# Editing a minibinder against a nucleotidyl transferase domain

The surface this minibinder covers is made of a helical stretch, a short piece of strand and the neighbouring loops, with aromatic side chains set among mostly acidic ones. It belongs to a polymerase nucleotidyl transferase domain-containing protein from Nitrospirota. Nothing here has been measured: every structure and every effect on binding is computed.

Target sequence: MATVKQADLAALEIGKKFAERIHALFPDAKVLLYGSAARGEMEEFSDIDIYVEVPDAYDIETIRTQINDIAWGVGFDNDRVIQAVVYRKSDVWDTPRRSSPFIRAVHNEGVVL

Starting binder, 81 residues: SKLALVRELVSNITKAAKKVSAKIPKVLSELENSVENAEDGSAEAIAKKAEKAQKRIETLLKLLGIPVPEKFSEFYYKLSQ

Predicted starting complex, target first:
Amino acid sequence: MATVKQADLAALEIGKKFAERIHALFPDAKVLLYGSAARGEMEEFSDIDIYVEVPDAYDIETIRTQINDIAWGVGFDNDRVIQAVVYRKSDVWDTPRRSSPFIRAVHNEGVVL
Amino acid sequence: SKLALVRELVSNITKAAKKVSAKIPKVLSELENSVENAEDGSAEAIAKKAEKAQKRIETLLKLLGIPVPEKFSEFYYKLSQ
């Protein structure tokens, strides 16, 4: 039985707060916690890596600004840096990016928020 | 307009700086209380608290440097044209 580190639990809790704010504005967005937090390898106070994927109907430039503002605010409130990457669904799945090591890792290791 | 973009950038920086400047004294006060109440046998525990306080302050300072809003990046790009 693997022991979950306290930092990983904190990152998950903070990530869920971020995702709640995202889904209030973009209910059909996919929000994944990835990186060291998702792997259970997070050092205390490490940045929280989050992947956000939105349907193509959204205006990506406006959404990216809103998502970055939410990440800053939630991070500030919880003494953490949230680094959110934002993609349009088709920019990932209808391009060679779907086979990139990054996209594979996010979707293999990511924790749905 | 360029002036509207600059005003918005200054507002965003000012808001972040105000929030961070309000929070740093609280972090420092908590650490100072721990040191003032310390006993010789608690030095390692106090050192851990100091390390945590330092990391919280580093995070707050990083947040001042990270929220380069997408608007600022676009603004900087537009000025370079």

Each trial is compared with the reference, meaning the best design so far. The first reference is the starting binder, which cannot be placed reliably on the target. Target residues are always labelled as such, and all others belong to the binder.

## Trial 1: Lys52→Pro

Is the design a worse binder after Lys52→Pro?

Prediction: Yes, it binds worse. Neither version has a trustworthy placement, so contacts cannot explain this. Position 52 lies in the second helix, which proline may disturb because it cannot donate a backbone hydrogen bond. The edit is dropped.

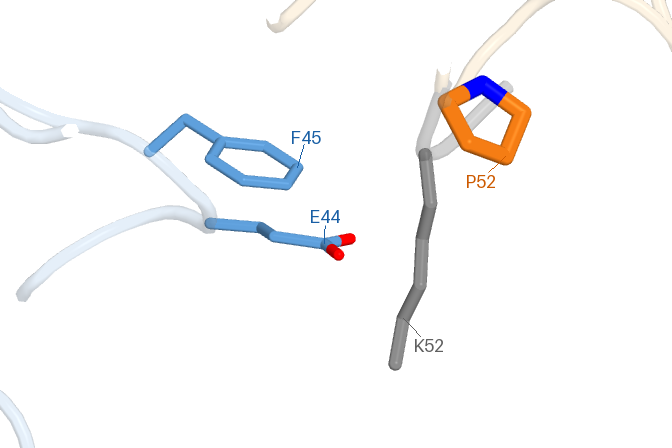
Lys52→Pro, with the old side chain in gray, the new one in orange, and target Glu44 and Phe45 in blue. These views use one predicted model apiece and draw its polar contacts as dashes; only those that persist from model to model count as bonds in the text.

## Trial 2: Val20→Phe and Lys55→Asn

Does the variant with Val20→Phe and Lys55→Asn retain less affinity than the reference?

Prediction: Yes, it retains less. The first helix gains a bulky ring at 20, and the second gains a poorer helix former at 55. Either could be costly, but the placement remains too uncertain to tell. The starting binder stays the reference.

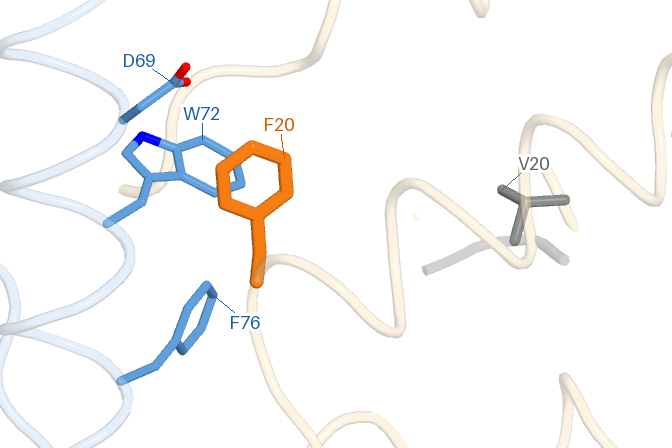
Val20→Phe near target Asp69, Trp72 and Phe76, with the old binder laid onto the new pose.

## Trial 3: Pro67→Tyr

Does Pro67→Tyr raise, lower or preserve binding?

Prediction: It raises binding greatly. The binder now takes a defined position, with Tyr67 in the second helix resting against target Trp72. Tyrosine probably helps by offering a broad ring to the indole, and removing proline may also steady the helix. This variant becomes the reference.

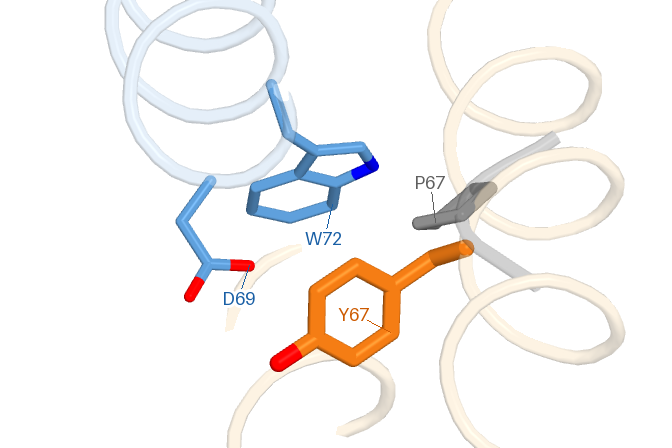
Pro67→Tyr with target Asp69 and Trp72.

## Trial 4: Ala16→Gln, Lys23→Tyr and Leu63→Pro

Can Ala16→Gln, Lys23→Tyr and Leu63→Pro together be regarded as beneficial?

Prediction: No, they are highly detrimental. In the reference, Ala16 in the first helix touches target Trp72, while Lys23 holds target Phe76 and Asp79. Leu63 in the second helix nestles among target Trp72, Phe76 and Val81. The variant has no dependable placement and is discarded. Proline within a helix is a natural suspect, but any of the three could contribute.

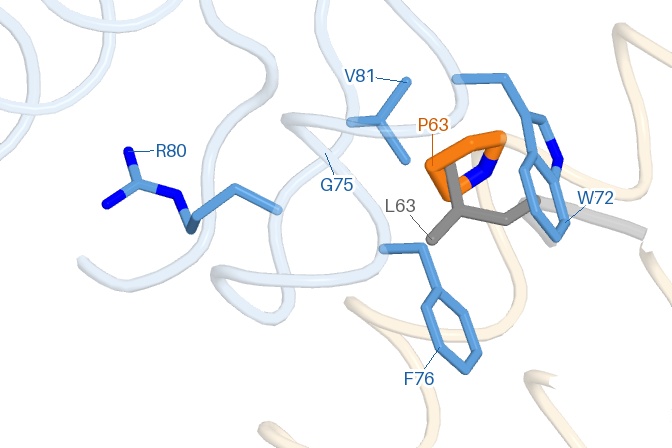
Leu63→Pro near target Trp72, Phe76 and Val81, with the variant laid onto the earlier design's pose.

## Trial 5: Lys23→Glu

Would you expect Lys23→Glu to destabilise the complex?

Prediction: Yes, the complex is likely destabilised. Lys23 forms a salt bridge with target Asp79 and a hydrogen bond to the backbone of target Phe76. Glutamate still touches that phenylalanine but makes neither polar link. Val20 also loses contact with it, and Leu63 loses a backbone hydrogen bond to target Trp72. The site appears to prefer a positively charged donor, and Lys23 stays.

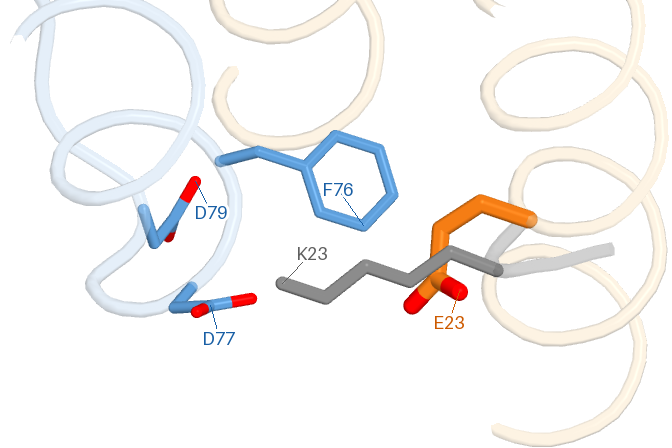
Lys23→Glu with target Phe76, Asp77 and Asp79.

## Trial 6: Val20→Ile, Arg56→Tyr and Lys62→Met

Could Val20→Ile, Arg56→Tyr and Lys62→Met give the binder a tighter hold?

Prediction: No, a much looser one. In the reference, Val20 lies against target Trp72 and Phe76. From the second helix, Arg56 pairs with target Asp79 and Lys62 with target Asp47. Removing both positive charges may be why the variant cannot be placed reliably, although the larger residue at 20 could also matter. None of the edits is kept.

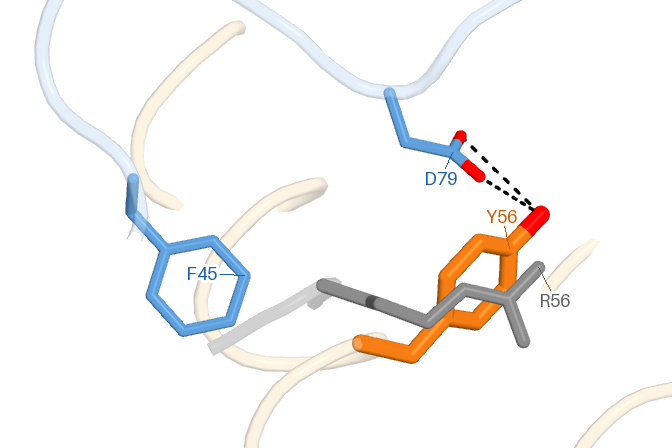
Arg56→Tyr with target Phe45 and Asp79.

## Trial 7: Lys55→Ser, Glu70→Asn and Tyr77→Arg

Does the design bind worse after Lys55→Ser, Glu70→Asn and Tyr77→Arg?

Prediction: No, it binds better. All three sit in the second helix. Ser55 keeps the lysine's contact with target Phe45, while Asn70 only grazes target Asn68, which the glutamate lay against. Arg77 reaches target Glu61, where the tyrosine had no lasting partner. Elsewhere, Arg56 gains contact with target Phe45 and Leu64 with target Trp72.

Less negative charge near the target's acidic helix may help, but no single edit can take the credit. All three enter the reference.

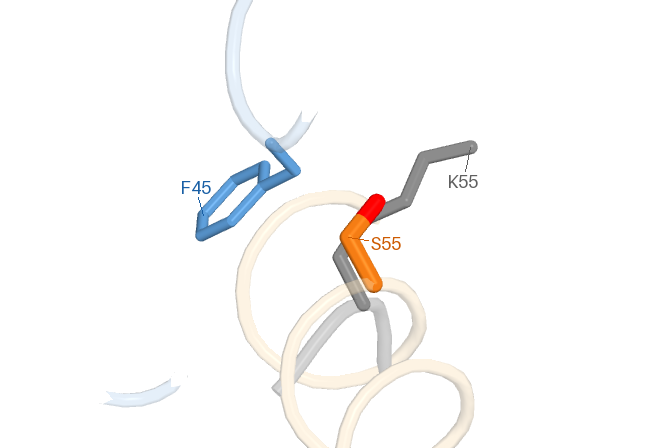
Lys55→Ser with target Phe45.

## Trial 8: Lys26→Glu

Does the Lys26→Glu variant retain less affinity than the reference?

Prediction: No, it retains about the same. Neither side chain at this first-helix position steadily touches the target. Nearby, Lys23 loses its polar links and Val20 its contact with target Phe76, so the contacts do not account for the unchanged outcome. The reference keeps Lys26.

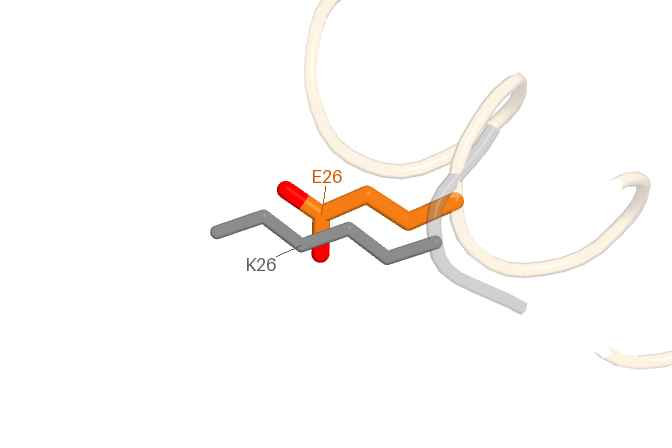
Lys26→Glu, with no target residue close enough to be drawn.

## Trial 9: Lys62→Phe

Is binding raised, lowered or preserved by Lys62→Phe?

Prediction: It is lowered sharply. Phenylalanine still meets target Val81, but the salt bridge to target Asp47 disappears and neighbouring contacts rearrange. Lysine seems to suit this spot because it offers both a hydrocarbon stem for the valine and a charged tip for the aspartate. Lys62 stays.

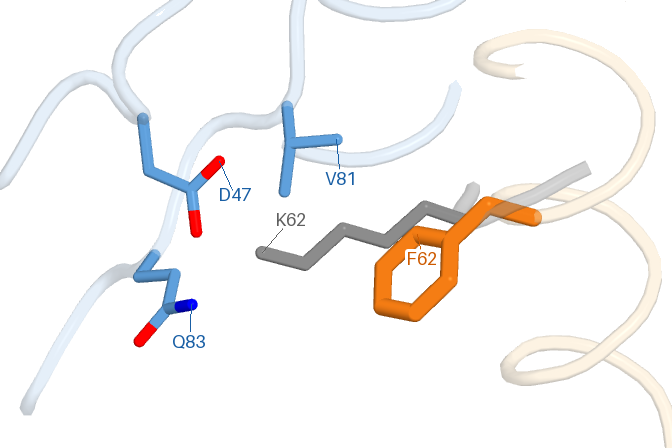
Lys62→Phe with target Asp47, Val81 and Gln83.

## Trial 10: Arg7→Glu, Ala45→Ser and Arg77→Tyr

Are Arg7→Glu, Ala45→Ser and Arg77→Tyr beneficial for engaging the target?

Prediction: No, they make little difference. Binder positions 7 and 45, in the first and second helices, have no persistent target contact before or after. Tyr77 now rests against target Glu61 as the arginine does, suggesting that arginine is not essential to the gain in trial 7. The reference is unchanged.

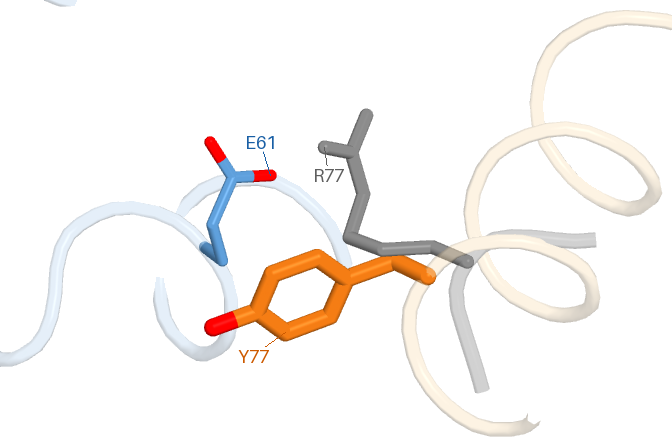
Arg77→Tyr with target Glu61.

## Trial 11: Ala43→Glu and Ser55→Leu

Would you expect Ala43→Glu and Ser55→Leu to destabilise the complex?

Prediction: Yes, it is likely much less stable. Position 43 in the second helix has no steady target partner either way, and Leu55 touches target Phe45 as serine does. Leu64 loses contact with target Trp72, but that also happens harmlessly in trial 10. Leucine may crowd the target's loop, though the contacts leave so large a drop unexplained. Both edits are dropped.

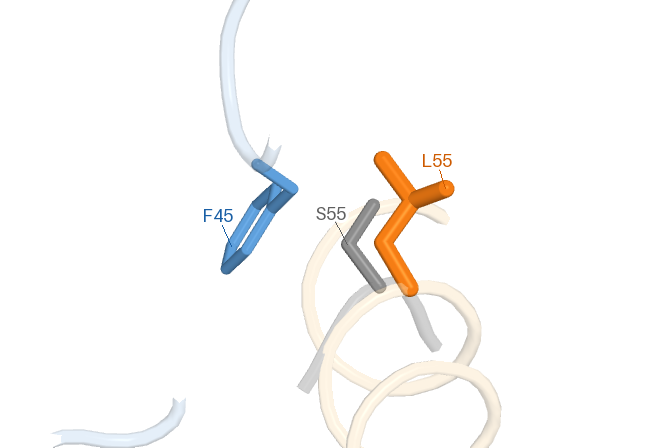
Ser55→Leu with target Phe45.

## Trial 12: Thr59→Val and Leu60→Ala

Could Thr59→Val and Leu60→Ala tighten the binder's hold?

Prediction: Yes, the hold is tighter. In the second helix, Val59 swaps a hydroxyl for a methyl and still lies against target Asp79 and Arg80. Ala60 only brushes target Phe76, against which the leucine rested. Leu63 regains both its contact with that ring and its backbone hydrogen bond to target Trp72. Less bulk at 60 may let the helix seat better, but the edits are not separated. Both join the reference.

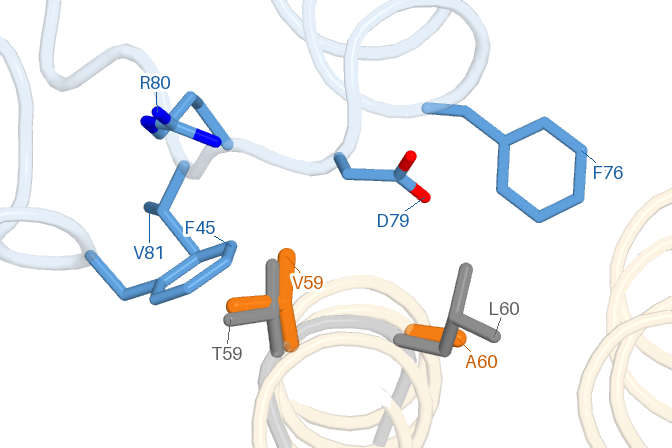
Thr59→Val and Leu60→Ala with target Phe45, Phe76, Asp79, Arg80 and Val81.

## Trial 13: Val20→Met, Leu63→Tyr and Lys71→Arg

Is the design a worse binder after Val20→Met, Leu63→Tyr and Lys71→Arg?

Prediction: Yes, far worse. In the reference, Val20 and Leu63 both meet target Phe76, and Lys71 in the second helix forms a salt bridge with target Asp69. The variant has no convincing placement. Since arginine preserves the charge, extra bulk at 20 and 63 is a plausible but unproven cause. The reference stands.

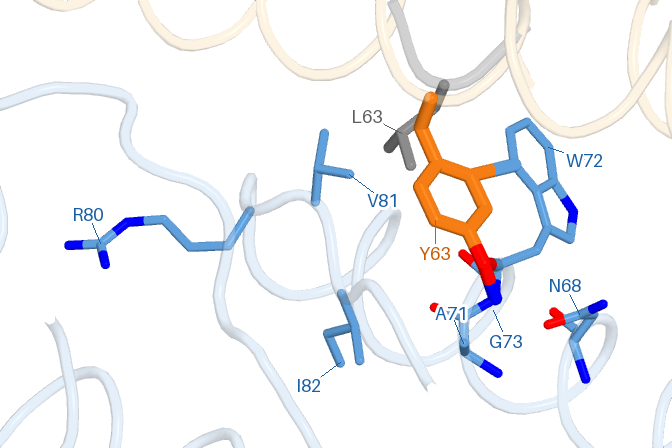
Leu63→Tyr with target residues including Asn68, Trp72, Arg80 and Val81.

## Trial 14: Arg56→Met, Lys62→Glu and Leu63→Ile

Does the variant with Arg56→Met, Lys62→Glu and Leu63→Ile retain less affinity?

Prediction: Yes, much less. Met56 touches target Asp79 without a salt bridge and no longer reaches target Phe45. Glu62 puts a negative charge beside target Asp47. Ile63 loses the leucine's contact with target Phe76 and its backbone hydrogen bond to target Trp72. Charge mismatch probably contributes, in line with trial 9. All three edits are discarded.

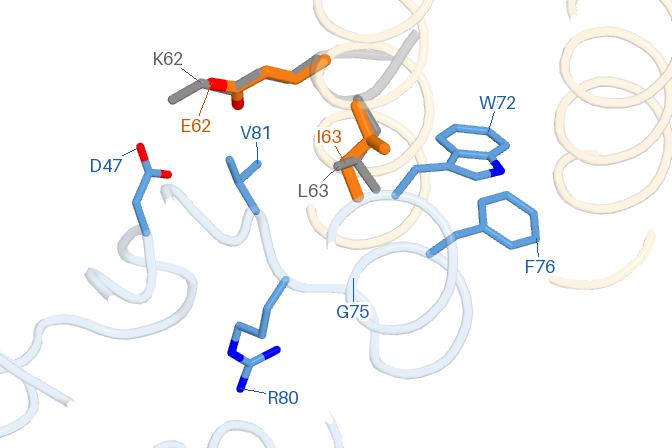
Leu63→Ile and Lys62→Glu with target residues including Asp47, Trp72, Phe76 and Val81.

## Trial 15: Lys23→Met, Arg56→Asn and Val59→Trp

Do Lys23→Met, Arg56→Asn and Val59→Trp raise, lower or preserve binding?

Prediction: They lower it greatly. All three original residues gather around target Asp79, with Lys23 and Arg56 forming salt bridges to it. The variant removes both charges and adds a large ring, which together may explain why it finds no reliable position. The reference is retained.

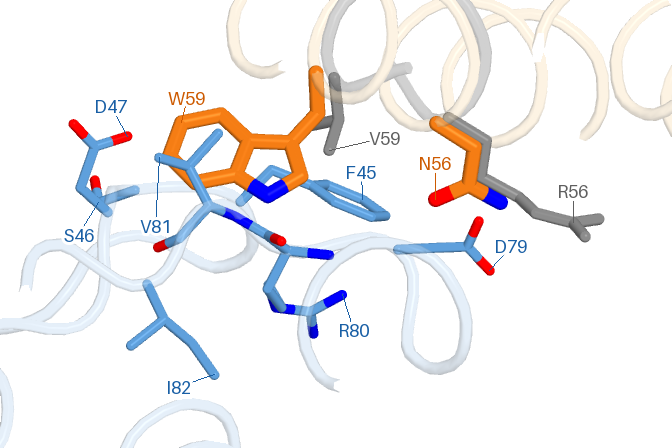
Val59→Trp and Arg56→Asn near target Phe45, Asp47, Asp79 and Arg80, with the variant laid onto the earlier design's pose.

## Trial 16: Lys62→His and Leu63→Trp

Can Lys62→His and Leu63→Trp be regarded as beneficial?

Prediction: No, they are detrimental. His62 makes a hydrogen bond to target Asp47 in place of the salt bridge. Trp63 keeps the leucine's hydrophobic partners, so a large ring can be accommodated here. The surroundings shift, however: Ile66 and Asn70 reach target Trp72, Ala16 leaves it, and Glu74 leaves target Thr65. Either the mostly uncharged histidine or this rearrangement could be responsible. Neither edit is kept.

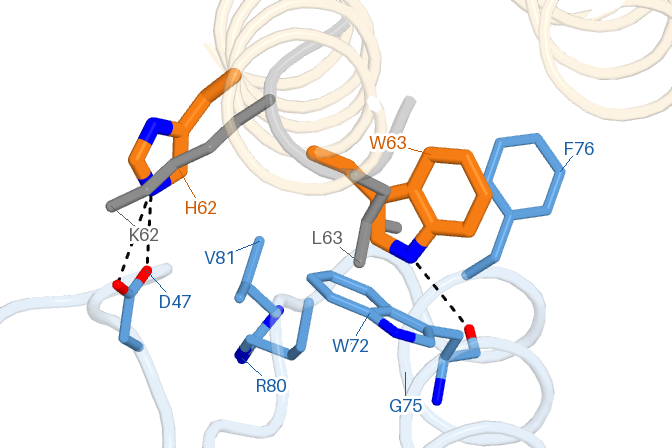
Leu63→Trp and Lys62→His with target residues including Asp47, Trp72, Phe76 and Val81.

## Trial 17: Val59→Ala

Would you expect Val59→Ala to destabilise the complex?

Prediction: No, its stability likely stays about the same. Alanine still touches target Arg80 but no longer reaches target Asp79. Arg56 loses contact with target Phe45, and Leu63 loses its backbone hydrogen bond, apparently at little cost. Position 59 does not seem to need valine's branches. The reference keeps Val59.

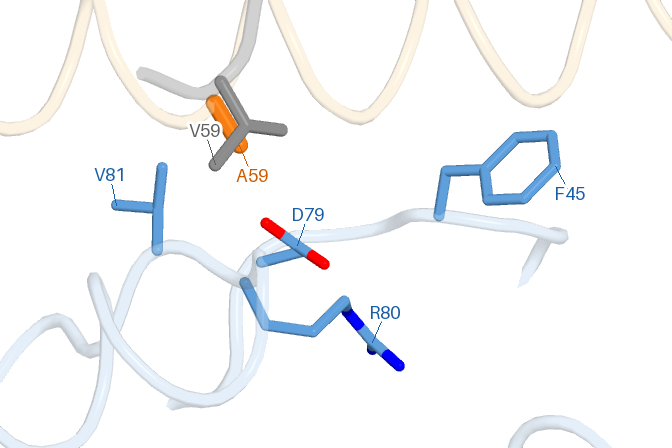
Val59→Ala with target Phe45, Asp79, Arg80 and Val81.

## The resulting design

The best design overall comes from trial 12: SKLALVRELVSNITKAAKKVSAKIPKVLSELENSVENAEDGSAEAIAKKAEKAQSRIEVALKLLGIYVPNKFSEFYRKLSQ

It carries Lys55→Ser, Thr59→Val, Leu60→Ala, Pro67→Tyr, Glu70→Asn and Tyr77→Arg. It is predicted to bind far better than the starting binder, through a confidently modelled interface.

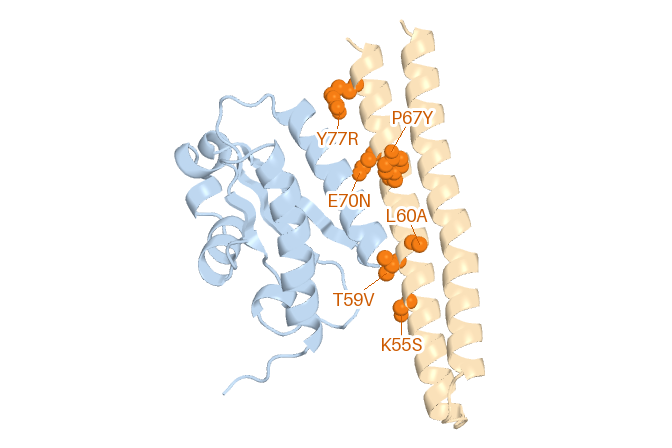
The whole complex, with the target in pale blue, the binder in pale orange and the side chains that differ from the start as orange spheres.

## What this target wants from a binder

The predictions favour a hydrophobic cover over target Trp72, Phe76 and Val81. Tyrosine at 67 gives the clearest gain from a single edit. Leu63 spans the patch, while compact Ala16 and Val20 and the stem of Lys19 meet its aromatic rings from the first helix.

Around that patch, they favour positive side chains facing the target's acids: Lys23 and Arg56 at target Asp79, and Lys62 at target Asp47. Single edits support this at 23 and 62, whereas 56 changes only alongside other positions. Lys71 and Arg77 add salt bridges to target Asp69 and Glu61, though tyrosine appears acceptable at 77.

Small side chains at 55, 59 and 60 accompany the better predictions, with valine and alanine about equal at 59. The changes to avoid are neutralising or reversing the charges at 23, 56 and 62, and putting proline into the second helix. Added bulk at 20, 55, 59 or 63 also calls for caution, since every such variant is predicted to bind worse, although each carries other edits too.